Interviewer: The target is the ferrous iron transporter FeoA-like domain-containing protein from Wolinella succinogenes.

Target sequence: MKLHELQKGEKAVVKGLPSDQILRERLHSFGIFKESHLEVKEVSLVKATLVVALNQSLMILRSSEAESIEVEKLVS

Starting nanobody, numbered sequentially along the chain: QVQLVESGGGSVQAGGSLRLSCAASGQTSSIAVMGWFRQAPGKEREGVAALNRRGGSTYYADSVKGRFTVSLDNAKNTVYLQMNSLKPEDTALYYCAAARYGMFYVLEPDFYDYWGQGTQVTVSA

Predicted complex (target, then binder):
């Protein structure tokens, strides 16, 4: 499933990064790698954005950017 | 809140160098990205350079790549912009900005939360 499909409070593991090298390197620079664990902290349907937490870091993504990230949702 | 104060602007001849400083104060532990933007008269504000505080990754606009260097002094919460080989087209009001979140496009202003007042850089031919 894609990262943009997750709801606030859901946790997931990154399974795929964008094929675009620039976007992939940008995610790496903020600590997002394949097999990283993340939590969706905020979702804005009006702004088409989401905020994700990785360890102690926060990243804001447009929904279109999150669509490029493959994840596996963790069941709690 | 975070406050940003720029300094180091001034007038210089083409080919010269300047070093800009941006001191951050307040709740600076919340800052993930610091960036430099500029606006020349009659033009839109454009991203110049940015630094991710995690890991120290740096990013540059193509127009300044190889001439400008962004760096961070974590102990002083101060980001610097070393500008070498300055050209008249570098003349602008330079702004420091900071963001709480990492983002894909660090040279776009959209997700920057805090802005300084700007410092003028003038490069004469």

Designer: All structures and binding effects here are computed rather than measured, and may be mistaken.

Interviewer: Does editing the binder's arginine 54 to glutamate and phenylalanine 111 to valine reduce affinity?

Designer: Yes, predicted affinity falls sharply from the baseline, our starting design. There, Phe111 in CDR3 rests against the target's Thr49, Ile60 and Arg62, while Arg54 in CDR2 only grazes the surface. Valine may be too small to cover that patch, but the mutant has no reliable pose to check.

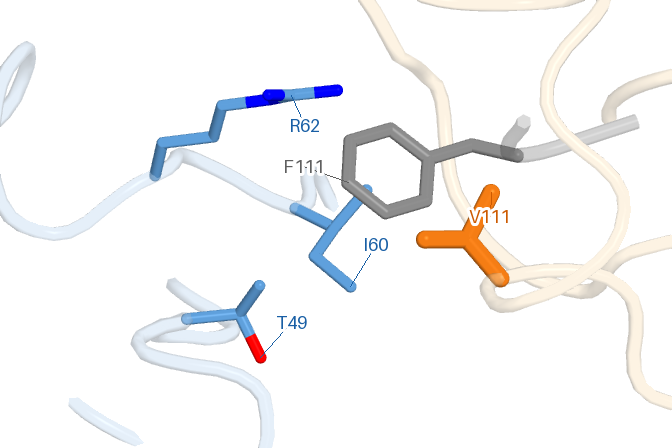
Phenylalanine 111 to valine beside target Thr49, Ile60 and Arg62, with the old side chain gray, the new one orange and target residues blue. These views use one predicted model apiece and draw its polar contacts as dashes; the description keeps to bonds found in a majority of the models.

Interviewer: A colleague expects weaker binding from arginine 100 to lysine, tyrosine 101 to aspartate and phenylalanine 104 to tyrosine. Do you agree?

Designer: Yes, predicted binding is far weaker, with no convincing placement. The binder's Tyr101 lies across target Val51, Leu58, Met59 and Ile60, and its Phe104 also has mostly hydrophobic neighbours. Burying a charge or hydroxyl there could cost favourable contacts with water.

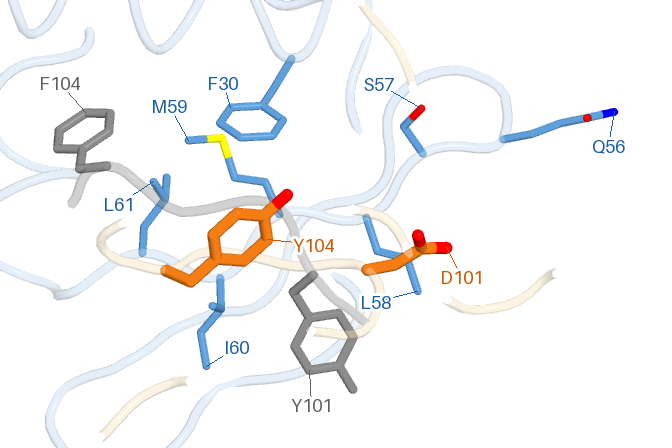
Phenylalanine 104 to tyrosine and tyrosine 101 to aspartate, laid onto the baseline pose near target Phe30 and Gln56 through Leu61.

Interviewer: Can serine 57 to glycine, tyrosine 105 to leucine and aspartate 110 to leucine out-bind the baseline?

Designer: No, the mutant is predicted to fall far short. The binder's Tyr105 touched target Leu23, and its Asp110 formed a salt bridge with target Arg62. Leucine cannot supply that charge, which may matter, though the new geometry is uncertain.

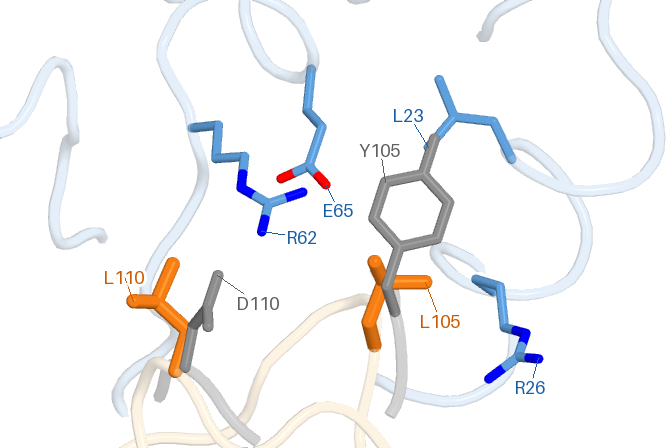
Tyrosine 105 to leucine and aspartate 110 to leucine, with target Leu23, Arg26, Arg62 and Glu65.

Interviewer: What follows from asparagine 52 to leucine, methionine 103 to glycine and phenylalanine 104 to alanine?

Designer: Decline, predicted to be steep, with no dependable pose. Alanine probably vacates the space that binder Phe104 filled among target Leu23, Leu27, Met59 and Leu61. Leucine also lacks the amide that lets binder Asn52 hydrogen-bond to the backbone of target Ser29.

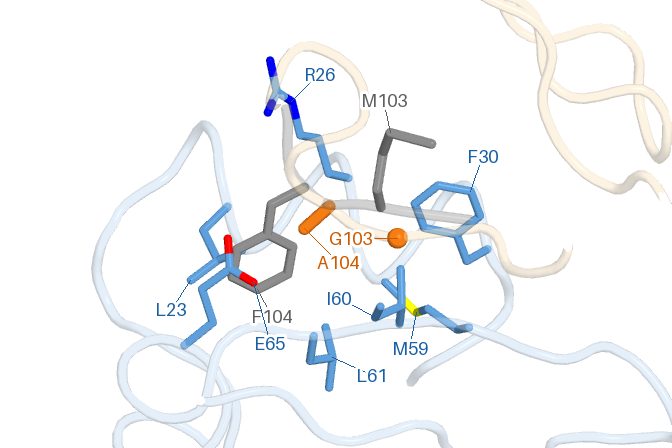
Phenylalanine 104 to alanine and methionine 103 to glycine, near target Leu23, Phe30, Met59 and Leu61.

Interviewer: Do valine 33 to tyrosine and glycine 102 to isoleucine lower affinity?

Designer: Yes, computed affinity drops greatly. In the baseline, Val33 in CDR1 meets target Phe30, and binder Gly102 makes backbone hydrogen bonds with the target strand at Leu58 and Ile60. Either larger residue might crowd the interface; without a settled pose I cannot say which.

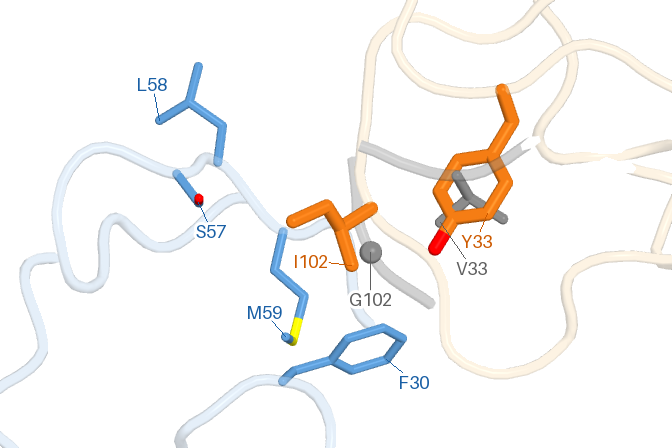
Glycine 102 to isoleucine and valine 33 to tyrosine, with target Phe30, Leu58 and Met59.

Interviewer: Is my colleague right that serine 57 to glycine, tyrosine 105 to glutamate and phenylalanine 111 to threonine weaken binding?

Designer: Yes, severely, according to the prediction, which leaves the complex unresolved. The binder gives up one ring against target Leu23 and another against target Thr49, Ile60 and Arg62. Smaller polar groups probably cover those surfaces poorly.

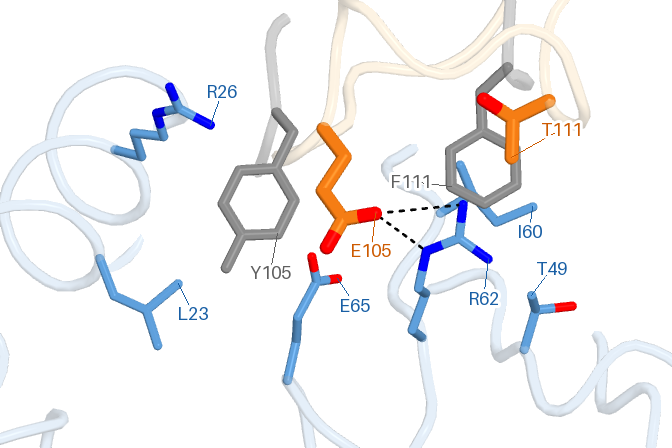
Tyrosine 105 to glutamate and phenylalanine 111 to threonine, near target Leu23, Thr49, Ile60 and Arg62.

Interviewer: Can methionine 103 to phenylalanine, valine 106 to glycine and phenylalanine 111 to leucine beat the baseline?

Designer: No, modelled binding is much poorer, and no clear pose emerges. Glycine removes the side chain that met target Phe30 and may loosen CDR3, while leucine replaces the flat ring against target Arg62. The three effects cannot be separated.

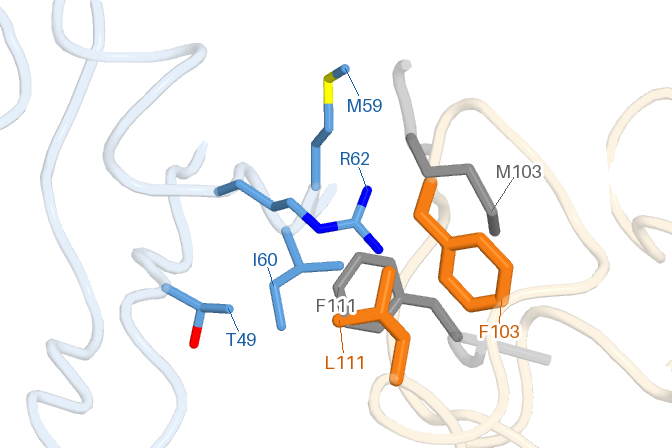
Methionine 103 to phenylalanine and phenylalanine 111 to leucine, with target Thr49, Met59, Ile60 and Arg62.

Interviewer: Give me a verdict on arginine 54 to histidine with tyrosine 105 to threonine.

Designer: Decline, and a large predicted one. Binder Arg54 only skims the target around Ser29 and Phe30, and binder Tyr105 leans on target Leu23. These modest contacts do not explain so large a loss, and the mutant's placement is uncertain.

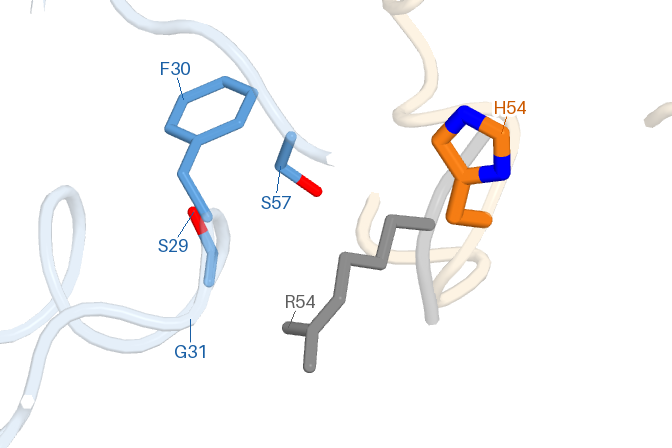
Arginine 54 to histidine, laid onto the baseline pose beside target Ser29, Phe30, Gly31 and Ser57.

Interviewer: Do aspartate 110 to glutamate and phenylalanine 111 to glutamate reduce affinity?

Designer: Yes, predicted affinity decreases. Binder Glu110 keeps its charge but loses the salt bridge to target Arg62. Binder Glu111 pairs with target Lys47 and still meets Ile60, but leaves Thr49 and Arg62. Elsewhere, binder Phe104 loses target Leu61, while binder Tyr105 reaches target Arg62. The new contacts apparently do not repay the losses.

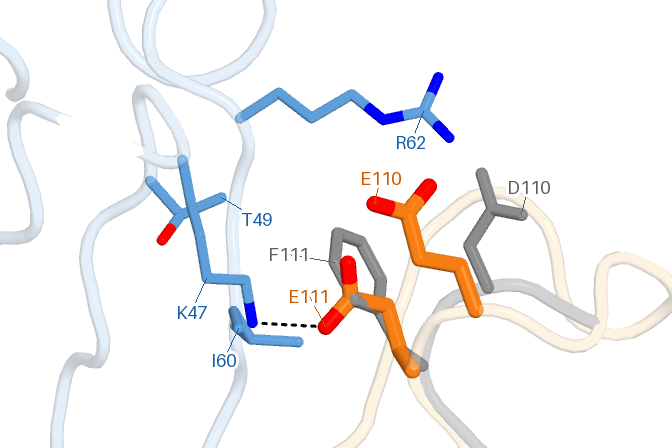
Phenylalanine 111 to glutamate and aspartate 110 to glutamate, with target Lys47, Thr49, Ile60 and Arg62.

Interviewer: My colleague suspects that valine 33 to alanine, glycine 102 to lysine and phenylalanine 111 to tryptophan impair binding. Is that so?

Designer: Yes, expected binding is far weaker, with no trustworthy pose. Lysine may bring a charge against the target's hydrophobic strand, alanine may lose target Phe30, and tryptophan may be too bulky beside target Ile60.

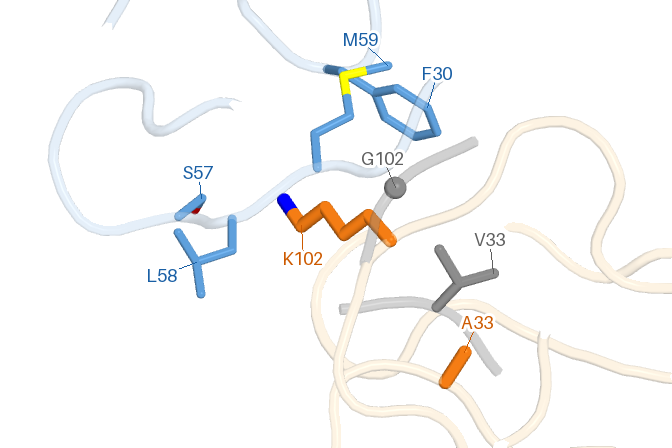
Glycine 102 to lysine and valine 33 to alanine, near target Phe30, Leu58 and Met59.

Interviewer: Can phenylalanine 104 to leucine out-bind the baseline?

Designer: Yes, it is predicted to, and this mutant becomes the baseline. Leucine keeps the target's Leu27, Met59, Leu61 and Glu65, loses Leu23, and packs against Arg26 in place of a backbone hydrogen bond. Binder Tyr59 also loses its contact with target Arg26. This lone edit earns the credit, perhaps because a branched side chain fits between the target's helix and strand better than a rigid ring.

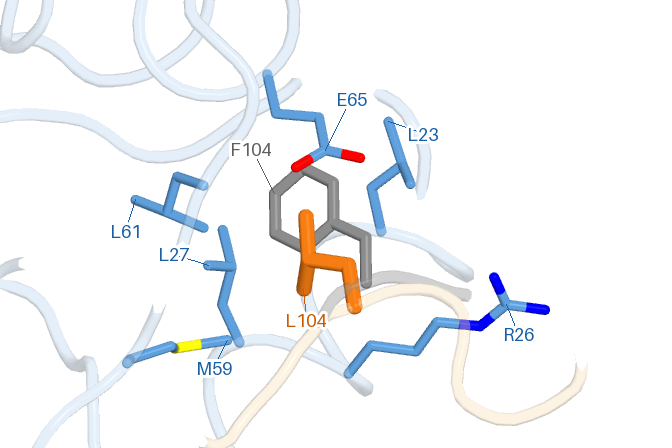
Phenylalanine 104 to leucine among target Leu23, Arg26, Leu27, Met59, Leu61 and Glu65.

Interviewer: How would you sum up tyrosine 101 to phenylalanine, leucine 104 to phenylalanine and tyrosine 105 to threonine?

Designer: A large predicted decline, without a credible pose. This undoes the leucine edit and removes the ring of binder Tyr105, which now contacts target Leu23, Arg26 and Glu65. Both could contribute, so the value of the binder's Tyr101 hydroxyl remains unknown.

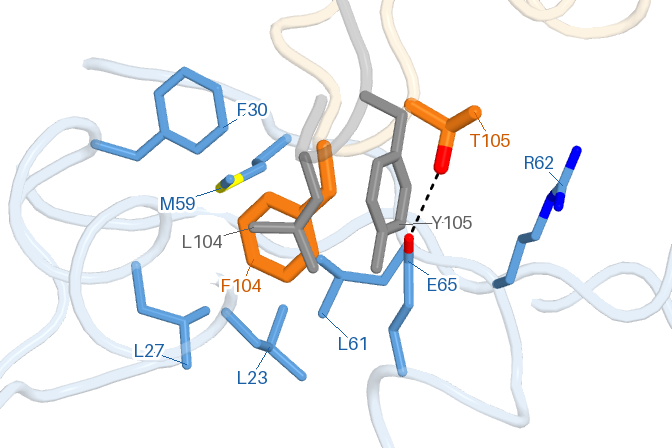
Leucine 104 to phenylalanine and tyrosine 105 to threonine, near target Leu23, Leu27, Met59 and Glu65.

Interviewer: Do tyrosine 59 to phenylalanine, glycine 102 to alanine and phenylalanine 111 to valine cost affinity?

Designer: Yes, modelled affinity decreases. Binder Phe59 lacks the hydrogen bond to target Ser29. Binder Ala102 gains target Phe30 but loses the backbone bond to Leu58, and binder Val111 retains only target Ile60. The binder's Glu108 also loses its salt bridge to target Arg62. A new hydrogen bond from binder Tyr101 to target Glu42 seems insufficient compensation.

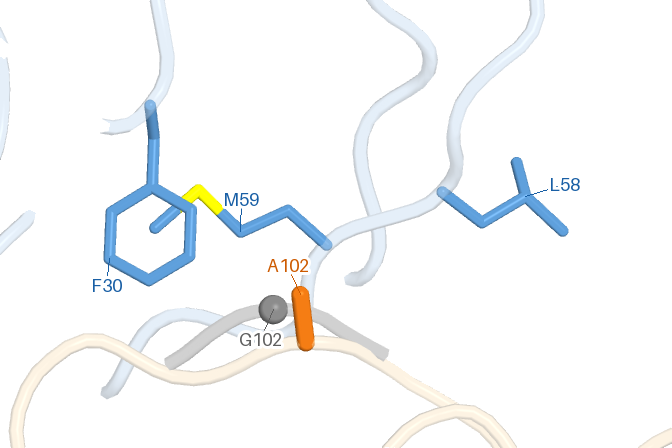
Glycine 102 to alanine beside target Phe30, Leu58 and Met59.

Interviewer: Would arginine 100 to serine, tyrosine 101 to proline and glutamate 108 to glutamine weaken binding, as my colleague thinks?

Designer: Yes, the predicted loss is large, and the pose is undetermined. Proline removes the ring covering target Val51 and Leu58 through Ile60, and could distort the neighbouring backbone pairing. Glutamine also gives up the charge facing target Arg62.

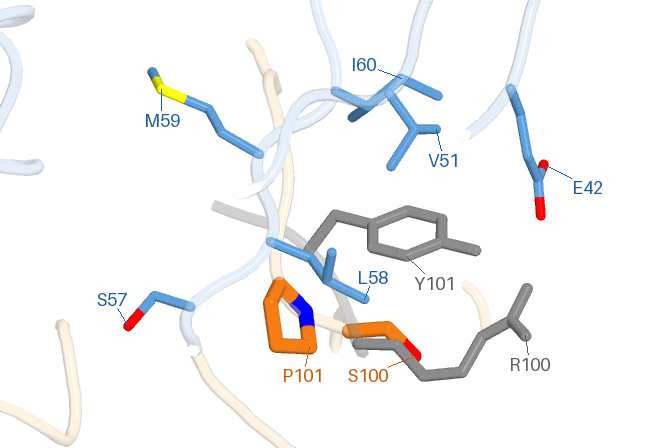
Tyrosine 101 to proline and arginine 100 to serine, laid onto the baseline pose near target Glu42, Val51, Leu58 and Ile60.

Interviewer: Can glycine 102 to glutamine with valine 106 to proline surpass the baseline?

Designer: Yes, predicted binding improves, and both edits join Leu104 in the baseline. Binder Gln102 keeps the backbone bonds to target Leu58 and Ile60 while adding packing against Phe30 and Met59. Target Phe30 also gains binder Leu104 and loses binder Asn52. Proline only brushes target Arg26, though it might steady the loop. Either edit could be responsible.

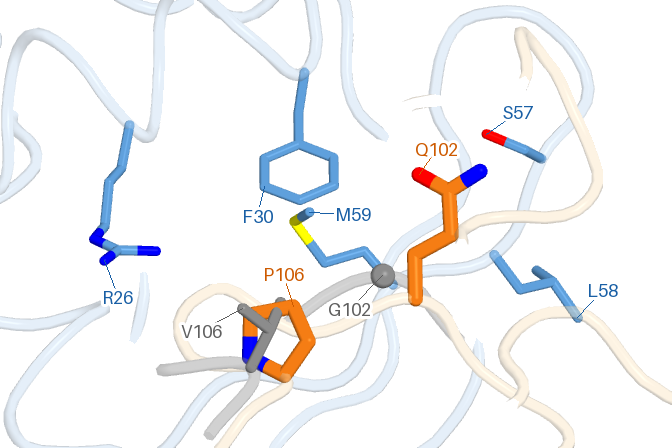
Glycine 102 to glutamine and valine 106 to proline, with target Arg26, Phe30, Leu58 and Met59.

Interviewer: What verdict describes tyrosine 101 to valine, leucine 104 to glycine and aspartate 110 to phenylalanine?

Designer: Decline, computed to be severe, with no firm placement. Glycine removes the side chain nestled among target Leu27, Phe30, Met59 and Leu61. Valine offers the target strand less surface, and phenylalanine cannot form a salt bridge with target Arg62. All three plausibly hurt.

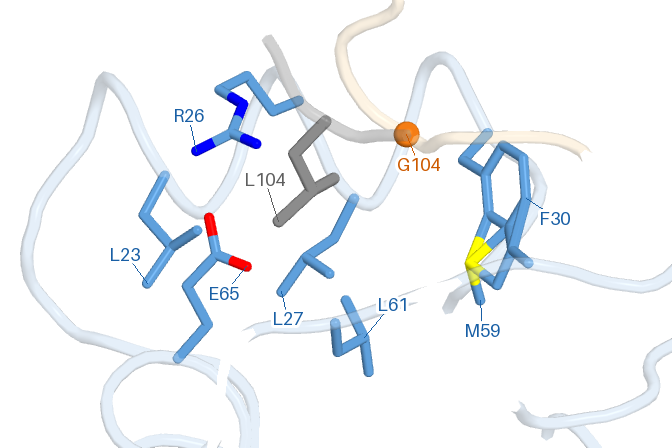
Leucine 104 to glycine among target Arg26, Leu27, Phe30, Met59 and Leu61.

Interviewer: Do glutamine 102 to isoleucine, methionine 103 to phenylalanine and glutamate 108 to glutamine reduce affinity?

Designer: No, predicted affinity increases, and all three enter the baseline. Binder Ile102 keeps the backbone pairing and target Met59, though not Phe30. Binder Phe103 settles against target Ile60, which methionine only grazed, and binder Gln108 holds target Arg62 by a hydrogen bond instead of a salt bridge. Better hydrophobic coverage of the strand may explain the gain. Each of these residues appeared earlier in a much poorer mutant, so a combination's result need not apply to its members.

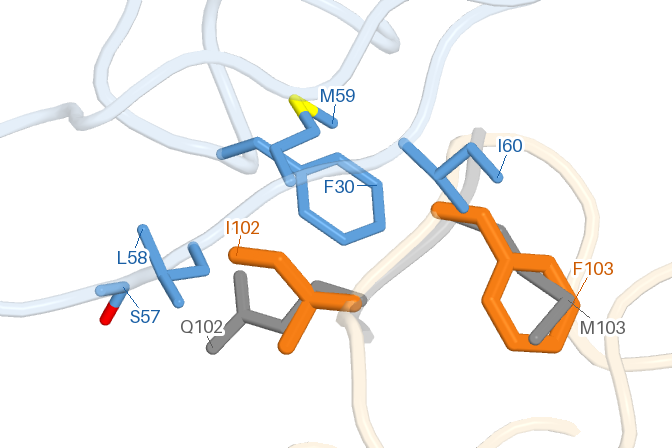
Glutamine 102 to isoleucine and methionine 103 to phenylalanine, near target Phe30, Leu58, Met59 and Ile60.

Interviewer: My colleague expects poorer binding from tyrosine 59 to threonine, proline 106 to tyrosine and aspartate 110 to asparagine. Is that fair?

Designer: Yes, modelled binding is weaker. Binder Tyr106 picks up target Phe30, but binder Thr59 loses the contact its tyrosine had there. Binder Asn110 reduces the salt bridge with target Arg62 to a hydrogen bond. With binder position 108 already neutral, losing this charge may be costly.

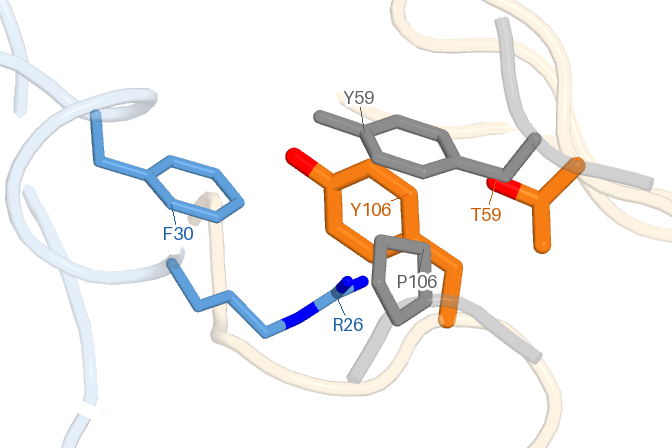
Proline 106 to tyrosine and tyrosine 59 to threonine, with target Arg26 and Phe30.

Interviewer: Can phenylalanine 103 to tyrosine and phenylalanine 111 to asparagine out-bind the baseline?

Designer: No, the prediction puts this mutant far behind, with no reliable arrangement. Both binder rings lay against target Ile60, so adding a hydroxyl to one and replacing the other with a small amide probably suits that nonpolar surface badly.

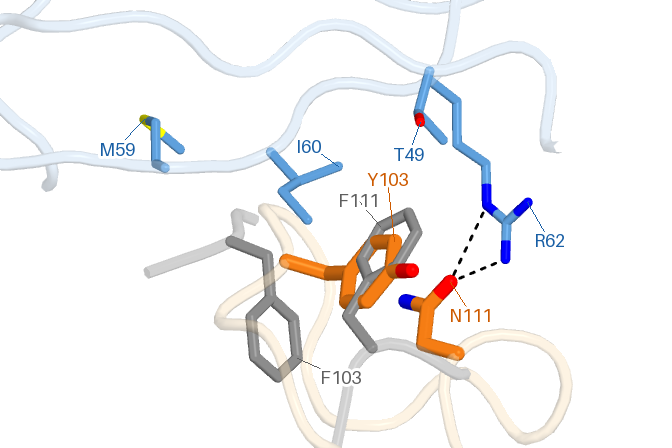
Phenylalanine 103 to tyrosine and phenylalanine 111 to asparagine, with target Thr49, Met59, Ile60 and Arg62.

Interviewer: Which design comes out best overall?

Designer: The one carrying Ile102, Phe103, Leu104, Pro106 and Gln108, all in CDR3. It is predicted to bind far better than the start, with a confidently modelled interface.

Final sequence: QVQLVESGGGSVQAGGSLRLSCAASGQTSSIAVMGWFRQAPGKEREGVAALNRRGGSTYYADSVKGRFTVSLDNAKNTVYLQMNSLKPEDTALYYCAAARYIFLYPLQPDFYDYWGQGTQVTVSA

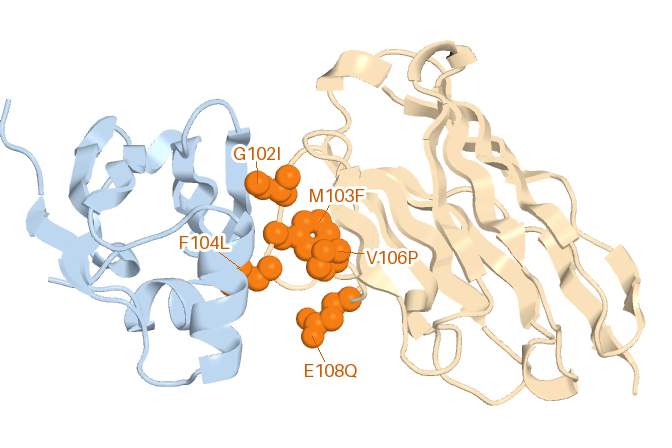
The whole final complex, with the target pale blue, the binder pale orange and side chains that differ from the start as orange spheres.

Interviewer: What does this target want from a binder?

Designer: The predictions favor a CDR3 that pairs its backbone with the target strand at Leu58 and Ile60 and covers the surrounding hydrophobic surface. Binder position 102 provides that pairing and accommodates glutamine or isoleucine against target Met59. The binder's Tyr101, Phe103 and Phe111 supply rings around target Ile60. The clearest preference, the only one isolated, is leucine over phenylalanine at binder position 104, between the target's helix and strand.

Around that core, they favor the binder's Asp110 salt bridge to target Arg62, while binder position 108 can be a neutral hydrogen-bonding residue. In CDR2, Tyr59 meets target Phe30 and Arg54 bonds to the backbone of target Gln56.

They disfavor replacing the binder's Tyr101 or Tyr105, cutting position 104 down to alanine or glycine, and giving up Asp110 or Phe111. Every such mutant fares worse, although each carries other edits too, so these cautions are inferences from combinations.